Minibinder design against a Novosphingobium MarR family regulator

A tyrosine on the last helix of the target lay under several side chains of the starting binder's sheet. The target was a DNA-binding MarR family transcriptional regulator from an unclassified Novosphingobium, possibly a single domain of it, and the binder was a 93-residue miniprotein. All structures and binding effects described here were computed, and none was measured.

Target sequence: MGLLSENAGLSATRNPPCAANANDNAVKQWMEFKDCKEIAKAFYRFRRRRDDIFPEGIFADPAWDILLDLYISEVEGKKISITSACAAACVPATTALRWLSVLEERGLIVRIDDPNDNRRSFVRITGDAVYKITNLISKF

Starting binder: GLRELLERLVREVREASRSPNPSPPARAFFLGNAADAERVARAVAEIDPRLRAQFILLGGSDPENPRALLVLEFPSVAEMRRFLARLERRVAQ

Folding the sequences together gives this model.
């Protein structure tokens, strides 16, 4: 059983669902889970602490590190520049840009141009990726 | 307002309907704060009361209005496209 069957701290304002329909109570199903953002932060920070203990470059998973960063940012309602997303990958920028392109091709992120400043582009995680990561994390 | 939220949903459903592959069930997503996602969910229920949906609270900085993910589930891409047409009509009015 991946999800904990308790409601302390997870469901401040919503009832746990048992079955969902798209009417006024379209959602009763609720991820019974701790704050998924804080768990994602813990995973990301753990990977950075691992890198501090072991020399940089022997462990790398830039696609996952990008997705974790964008997941956290999306839950916090923050916009993320291409440059910031690349930095989160903890690899050289050209490598990070390649992984951003792979993630975009797979429908896991989208690039958004800033209509007010064409020198800026943002990246955003897709709802599909949020769904997948949330389900994965909720089993922890 | 609600119209803008539904225009976003139109874009999400349209993109999902074009995606290469749908294993059933086909899914479309609305990602935003819980209040907005609830308004969208109510409008969706008015358009298609039998549509299955899932509302997932994600958390965030504002405990009174956390981020949320609304998941719409369709038996097939064909059903998703029929819903899209109805949603587009609703938004155009």
């Amino acid at each position: 059983m991946g999800l904990l069957s308790e409601n302390a701290g997870l469901s401040a304002t919503r009832n746990p669902p048992c079955a969902a329909n798209a009417n006024d109570n379209a959602v009763k199903q609720w991820m019974e889970f701790k704050d998924c953002k804080e768990i994602a932060k813990a995973f990301y920070r753990f990977r950075r602490r691992r890198d501090d203990i072991f020399p940089e470059g022997i462990f790398a998973d830039p696609a996952w590190d990008i997705l974790l960063d964008l997941y956290i940012s999306e839950v916090e309602g923050k916009k993320i520049s291409i440059t910031s997303a690349c930095a989160a990958a903890c690899v050289p920028a050209t490598t990070a840009l390649r992984w951003l392109s792979v993630l975009e091709e797979r429908g896991l992120i989208v690039r958004i141009d800033d209509p007010n400043d064409n020198r800026r582009s943002f990246v955003r995680i897709t709802g599909d990726a949020v769904y997948k990561i949330t389900n994965l994390i909720s089993k922890f | 307002g609600l119209r803008e939220l539904l225009e976003r949903l139109v874009r999400e459903v349209r993109e999902a309907s074009r995606s290469p592959n749908p294993s059933p069930p086909a899914r479309a997503f609305f990602l935003g704060n819980a209040a907005d996602a609830e308004r969208v969910a109510r409008a969706v229920a008015e358009i298609d009361p039998r549509l299955r949906a899932q509302f997932i609270l994600l958390g965030g900085s504002d405990p009174e209005n956390p981020r949320a993910l609304l998941v719409l589930e369709f038996p097939s891409v064909a059903e998703m496209r029929r819903f899209l047409a109805r949603l587009e009509r609703r938004v155009a009015q």

That tyrosine, target Y131, touched binder R27, F29, I56, L69 and V71. Binder L31 lay against target E74 and V130, binder R67 formed a salt bridge with target E74, and binder F55 and L57 reached target V27 and W30. Every substitution below was made in the binder. Each mutant was built on and compared with the baseline, meaning the best design up to that point, and its substitutions were carried forward only where stated.

1. R27→E and F29→L changed the binder's first strand, where R27 had rested on target Y131 and F29 on target G127, D128 and Y131. The mutant was predicted to bind far worse. It found no reliable placement on the target. Leucine may have covered the helix less well than a flat ring, and glutamate may have been repelled by target D128, but the two effects could not be separated.

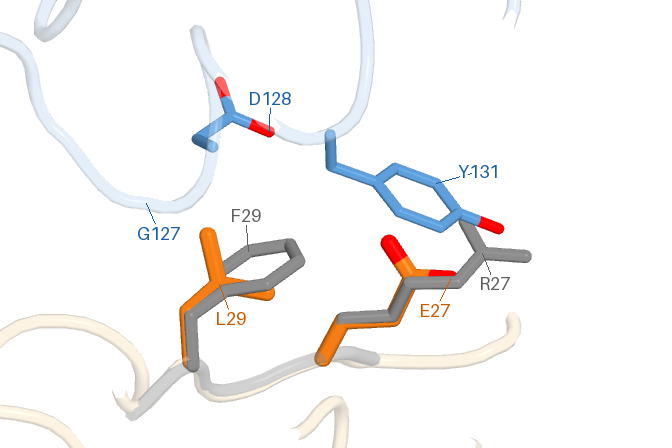
R27→E and F29→L laid onto the earlier pose near target G127, D128 and Y131, with old side chains in gray, new ones in orange and target residues in blue. Here and below, any dashes link polar atoms that lie close in one sampled model; the discussion ignores those that don't recur across predictions.

2. L31→Y replaced the leucine against target E74 and V130, and L51→I altered a loop residue that grazed target A22. Predicted binding was worse. The tyrosine spread across target E74, R124, T126, G127 and V130 and hydrogen-bonded to the I125 backbone, while the isoleucine only brushed target A26. The binder shifted, gaining backbone bonds to target V27 and M31, but its L58 left target V130 and its R67 came off the V75 side chain. The larger ring may have displaced these neighbours.

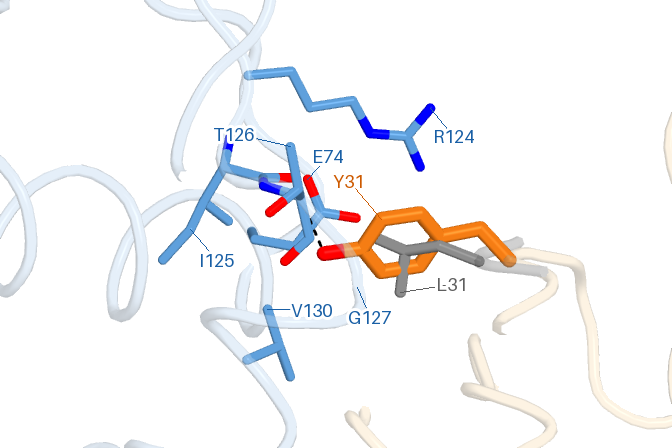
L31→Y with target E74, R124, I125, T126, G127 and V130.

3. R27→F changed a residue lying on target Y131, and A34→K changed one in the second helix with no steady contact. Together they were predicted to be harmless, with no clear gain. The phenylalanine hardly reached target Y131, but in an adjusted pose the lysine, along with binder F55 and A68, met target W30. Gains and losses may have cancelled.

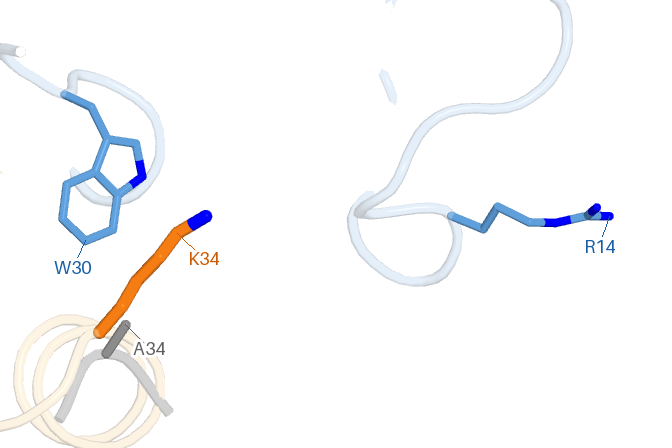
A34→K with target R14 and W30.

4. R67→S removed an arginine that had salt-bridged target E74, bonded to its backbone and touched V75, while sitting near the like charge of target R124. L70→M changed a residue with no steady contact. The pair was predicted to be harmful. The binder moved, and serine touched target V75 and bonded to its backbone, while methionine made no lasting contact. Serine may have offered too little to replace the hold on E74.

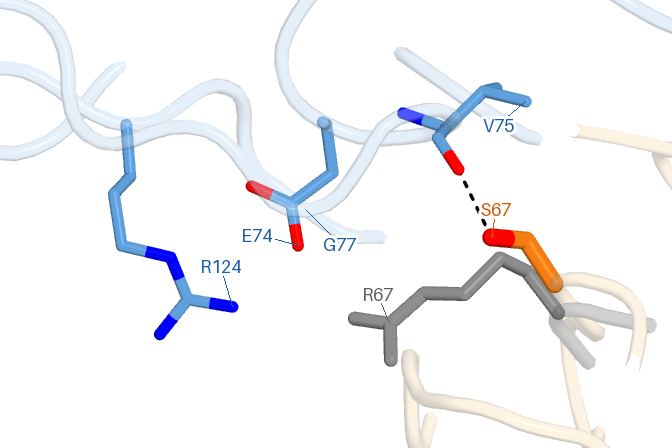
R67→S with target E74, V75, G77 and R124.

5. L31→P and R67→L replaced the leucine against target E74 and V130 and the arginine paired with E74. This mutant was predicted to bind much worse, and no dependable complex emerged. Proline lacks a backbone NH and tends to disrupt strands, and a leucine side chain cannot hydrogen-bond, so either could have been responsible.

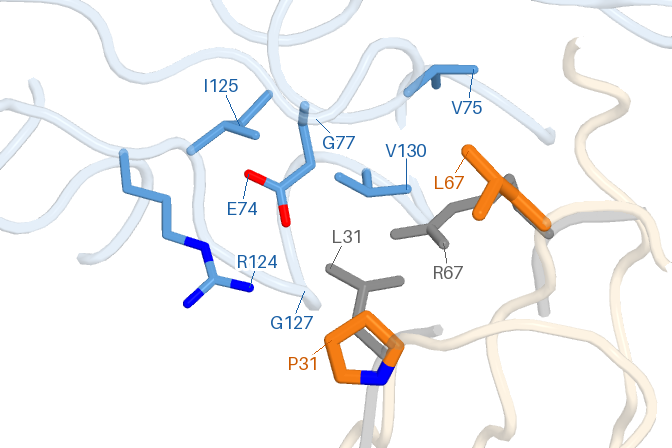
L31→P and R67→L with target E74, V75, G77, R124, I125, G127 and V130.

6. L31→H put a polar ring where leucine had met target E74 and V130, and A34→M lengthened a residue with no steady contact. The prediction was for far worse binding. In a shifted pose, histidine formed hydrogen bonds with target E74, R124 and I125 but no longer touched V130, and methionine found no stable partner. The polar bonds probably did not repay the lost hydrophobic contact and the cost of shedding water.

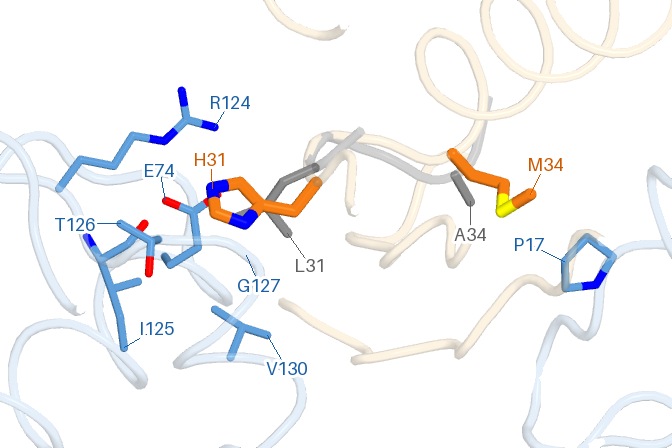
L31→H and A34→M with target P17, E74, R124, I125, T126, G127 and V130.

7. L31→Y, again at the contact with target E74 and V130, was paired with D48→T, in a loop that made no steady contact. The combination was predicted to be very harmful, and the binder could not be placed with confidence. Since the same tyrosine had cost less in mutant 2, the accompanying substitution seemed to matter, perhaps through the shape of the loop.

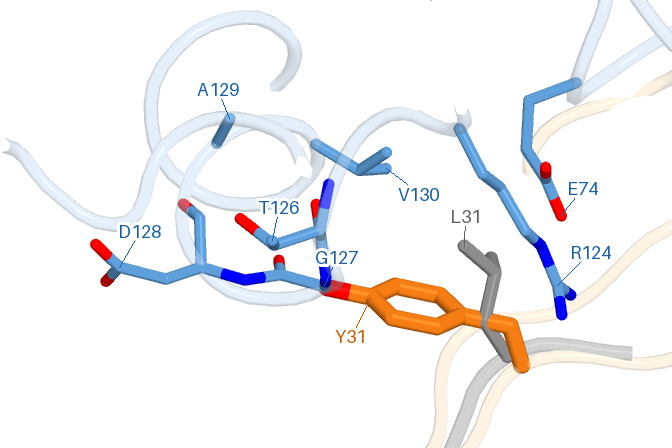
L31→Y laid onto the earlier pose, with target E74, R124, T126, G127, D128, A129 and V130.

8. N33→R in the first strand and A53→T in the second changed residues that had no steady contact with the target. The mutant was predicted to bind better, and both substitutions entered the baseline. The pose changed, yet neither new residue made a lasting contact, so the contacts did not explain the gain. Threonine favors strands more than alanine does and might have steadied the sheet.

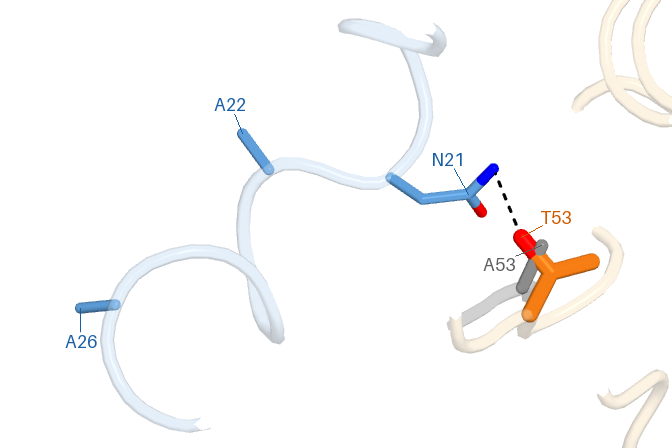
A53→T with target N21, A22 and A26.

9. G59→F added a large ring at the end of the second strand, where glycine had skimmed target V75. It was predicted to be harmless but no improvement. The ring lay against target W30 and binder S61 gained hydrogen bonds to target E76, while binder L58 lost target V130. The exchange appeared roughly even.

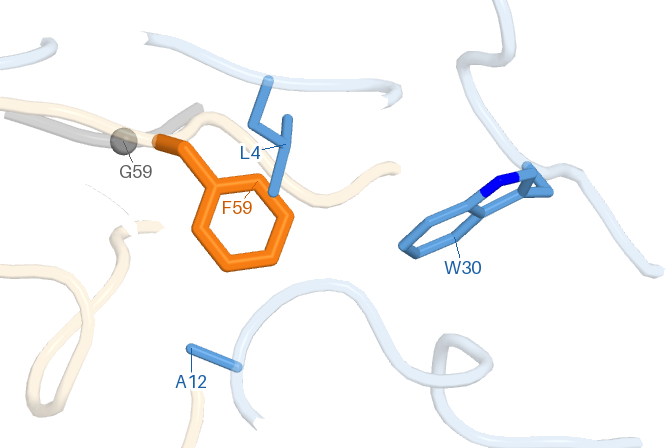
G59→F with target L4, A12 and W30.

10. R42→L changed a helix residue without steady contact, and L58→V shortened a side chain that had spanned target V75 and V130. Binding was predicted to be far worse. Valine reached only V75, L42 stayed clear of the target, and the displaced binder lost a hydrogen bond from its L31 backbone to target R124. Leucine's length may have mattered, although mutant 9 had lost the V130 contact without penalty, and R42→L could have affected the fold.

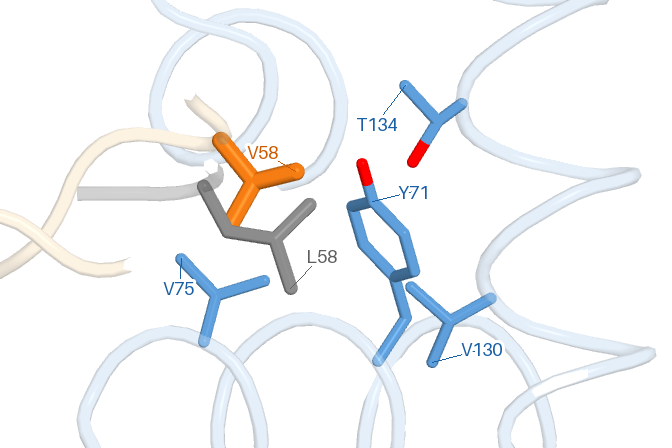
L58→V with target Y71, V75, V130 and T134.

11. S61→T added a methyl group to a loop residue in faint contact with target K37, V75 and E76. Predicted binding was essentially unchanged. The binder repositioned and threonine settled against target E76, a peripheral contact that seemed to add little.

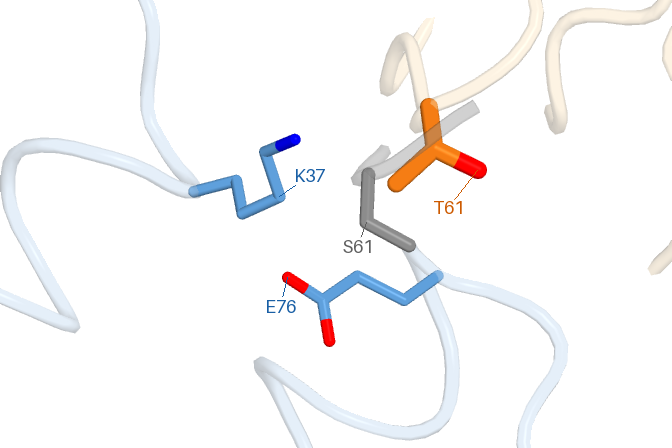
S61→T with target K37 and E76.

12. L69→N replaced a third-strand leucine lying on target G127, V130 and Y131. It was predicted to be helpful and joined the baseline. Asparagine gave up Y131, kept G127 and V130, and hydrogen-bonded to the G127 backbone. As the pose adjusted, binder L31 also reached target I125. Glycine leaves the backbone accessible at the start of this helix, which probably suited a short amide.

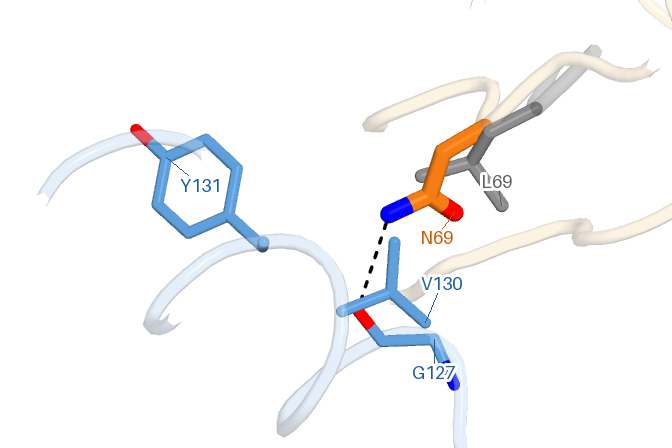
L69→N with target G127, V130 and Y131.

13. L57→K changed a residue in slight contact with target M31. R67→T removed the arginine that had salt-bridged target E74 and touched V75 and G77, close to R124. The mutant was predicted to bind better and became the baseline. Lysine lay against target E32, and its backbone paired with M31 and F33. Threonine bonded to the backbones of target E74 and V75 and rested on V75. In the new pose, binder T53 paired with target V27 and Q29 and binder R27 bonded to target Y131, though binder L58 left V130. The extended strand pairing, a favorable charge beside E32 and relief of repulsion from R124 could all have contributed. Threonine also met more of the helix than serine had in mutant 4, but neither substitution was tested alone.

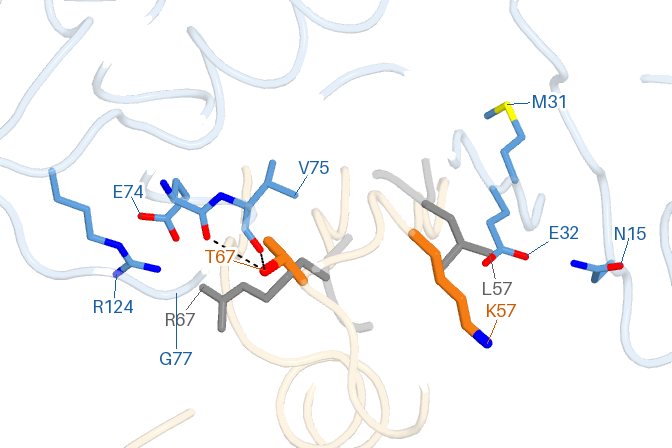
L57→K and R67→T with target N15, M31, E32, E74, V75, G77 and R124.

14. L31→A trimmed a leucine now enclosed by target E74, I125, G127 and V130, with its backbone bonded to R124. V71→H replaced a valine against target Y131. The pair was predicted to be severely harmful, leaving no trustworthy binding arrangement. Alanine probably left a cavity, and histidine may have crowded the tyrosine.

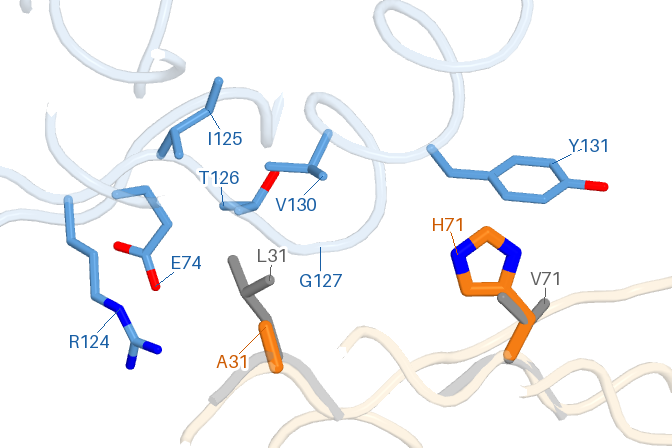
L31→A and V71→H laid onto the earlier pose, with target E74, R124, I125, T126, G127, V130 and Y131.

15. R33→Y changed a residue with no steady contact, and K57→L restored leucine where lysine had touched target E32 and paired with the M31 and F33 backbones. The result was predicted to bind worse. Despite a shift, leucine kept that pairing and touched target W30 and E32, while tyrosine made no stable contact. The pairing therefore did not require lysine. Losing positive charge, particularly beside E32, was a plausible cause.

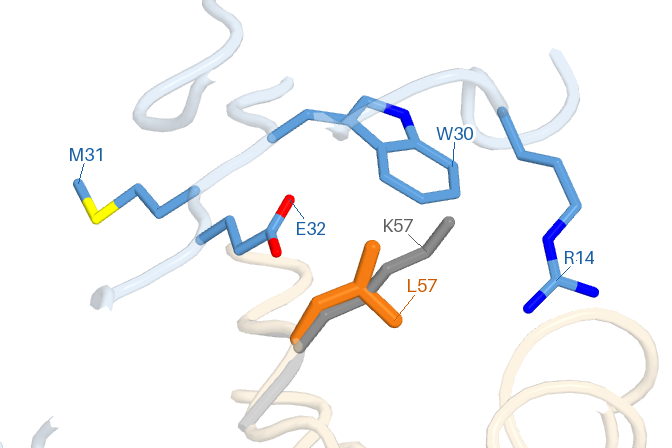
K57→L, with the old binder laid onto the new pose, near target R14, W30, M31 and E32.

16. F29→S removed the ring covering target G127, D128 and Y131, and G60→I enlarged a loop residue that just reached target V75. Much worse binding was predicted. Serine retained only G127. Isoleucine met target E32 and binder S61 bonded to target D35, but in the altered pose binder T53 and F55 lost backbone bonds to target Q29 and M31, and F55 left W30. As in mutant 1, the missing ring was a likely cause, though replacing a flexible glycine may also have strained the loop.

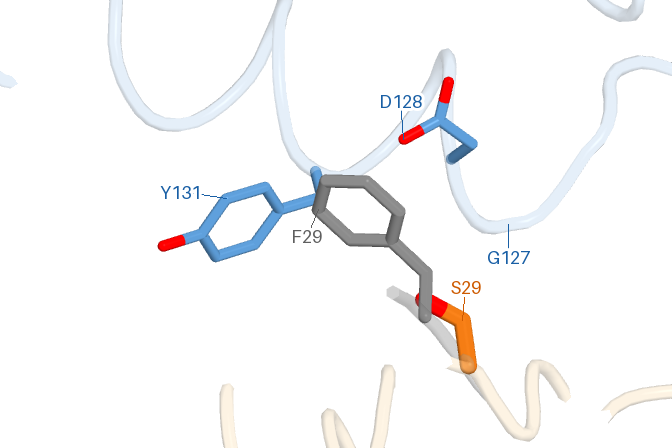
F29→S with target G127, D128 and Y131.

17. T53→H and F55→V changed residues whose backbones had paired with target V27, Q29 and M31, with F55 also lying on W30. They were predicted to be harmful. Neither replacement held a steady contact, and binder Q54, I56 and K57 lost interactions with target Y131, F33 and M31, respectively. Although the pairing ran through the backbone, it apparently relied on side chains to hold the strands together.

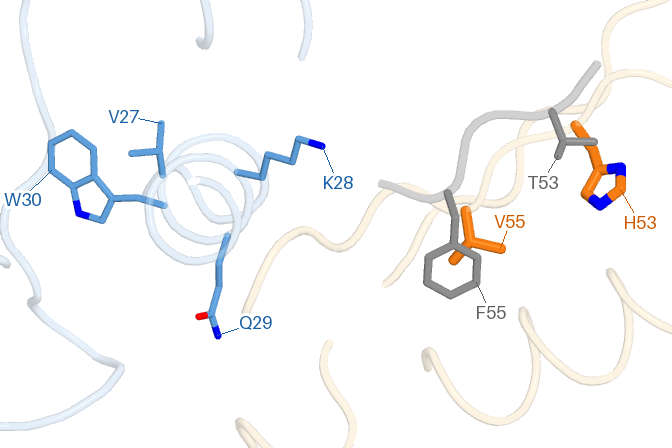
T53→H and F55→V with target V27, K28, Q29 and W30.

18. P49→L changed a loop proline whose backbone had bonded to target K28, and N69→H replaced the asparagine bonded to the target G127 backbone. This mutant was predicted to bind far worse. Both bonds disappeared, although histidine touched target G127, V130 and Y131. The binder moved and gained bonds to target K37 and Y131, but its L31 came off G127 and V130 and its T53 unpaired from V27. The ring may have propped the sheet away from the helix, or the loop may have needed proline's rigidity.

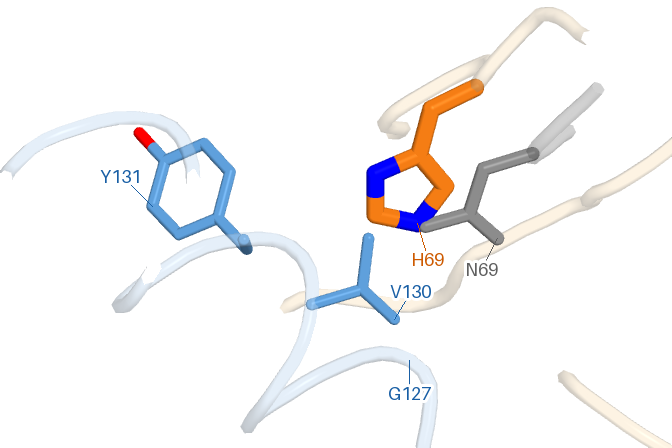
N69→H with target G127, V130 and Y131.

19. R8→Q removed a charge near target R124, and L31→F enlarged the leucine set among target E74, I125, G127 and V130. The combination was predicted to be strongly harmful. Glutamine made no steady contact. Phenylalanine touched all those residues plus R124 and T126, but lost the backbone bond to R124. With the binder displaced, its T53 unpaired from target V27 and Q29 and its Q54 lost a bond to Y131. As with tyrosine, extra bulk at position 31 seemed to disturb the fit elsewhere.

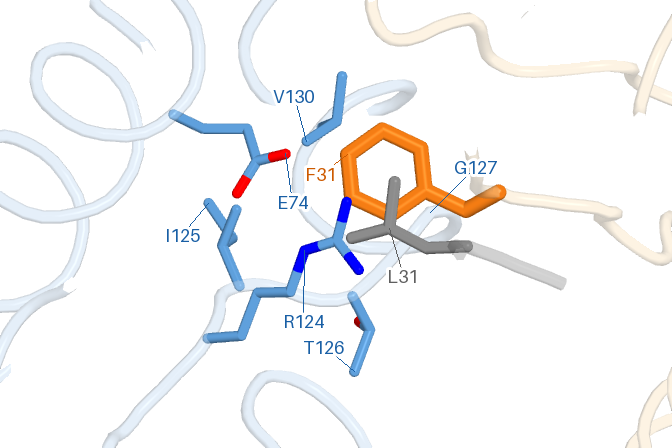
L31→F with target E74, R124, I125, T126, G127 and V130.

The best design overall was mutant 13, which carried N33→R, A53→T, L57→K, R67→T and L69→N. It was predicted to bind far better than the starting binder, and its interface was modelled with confidence.

Final binder: GLRELLERLVREVREASRSPNPSPPARAFFLGRAADAERVARAVAEIDPRLRTQFIKLGGSDPENPTANLVLEFPSVAEMRRFLARLERRVAQ

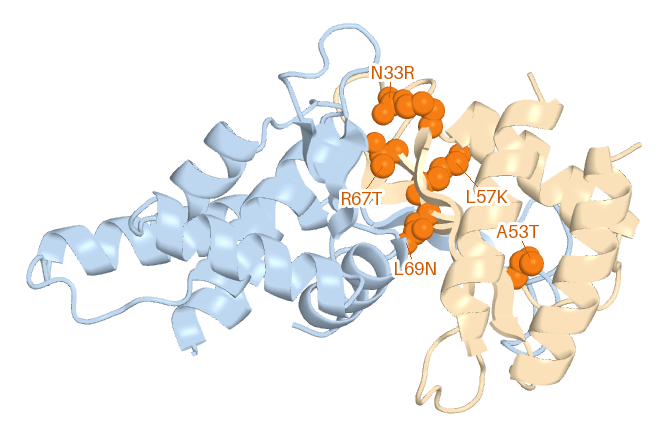
The whole final complex, with the target in pale blue, the binder in pale orange and the side chains that differ from the start as orange spheres.

The predictions favored a binder that covered the target helix around Y131 while pairing with the target segment from V27 to F33. On the helix side, they favored an aromatic ring at binder position 29, hydrophobic I56 and V71 against target Y131, and a leucine at 58 reaching target V75 and T134. Leucine was preferred at 31, where every mutant with a smaller, aromatic, polar or proline replacement was predicted to bind worse, although each carried a second substitution. Short polar side chains suited the accessible target backbone, with asparagine at 69 for G127 and threonine at 67 for E74 and V75. Only the asparagine's predicted benefit was isolated, and the starting salt bridge to E74 was dispensable.

Along the paired strand, the predictions favored threonine at binder position 53, phenylalanine at 55 over target W30, and lysine at 57 beside target E32, with proline kept at 49 and arginine, for unclear reasons, at 33. They argued against rings at 31 or 69, smaller side chains at 29, 55 or 58, and added contacts that came at the expense of the strand pairing or the fit of L31.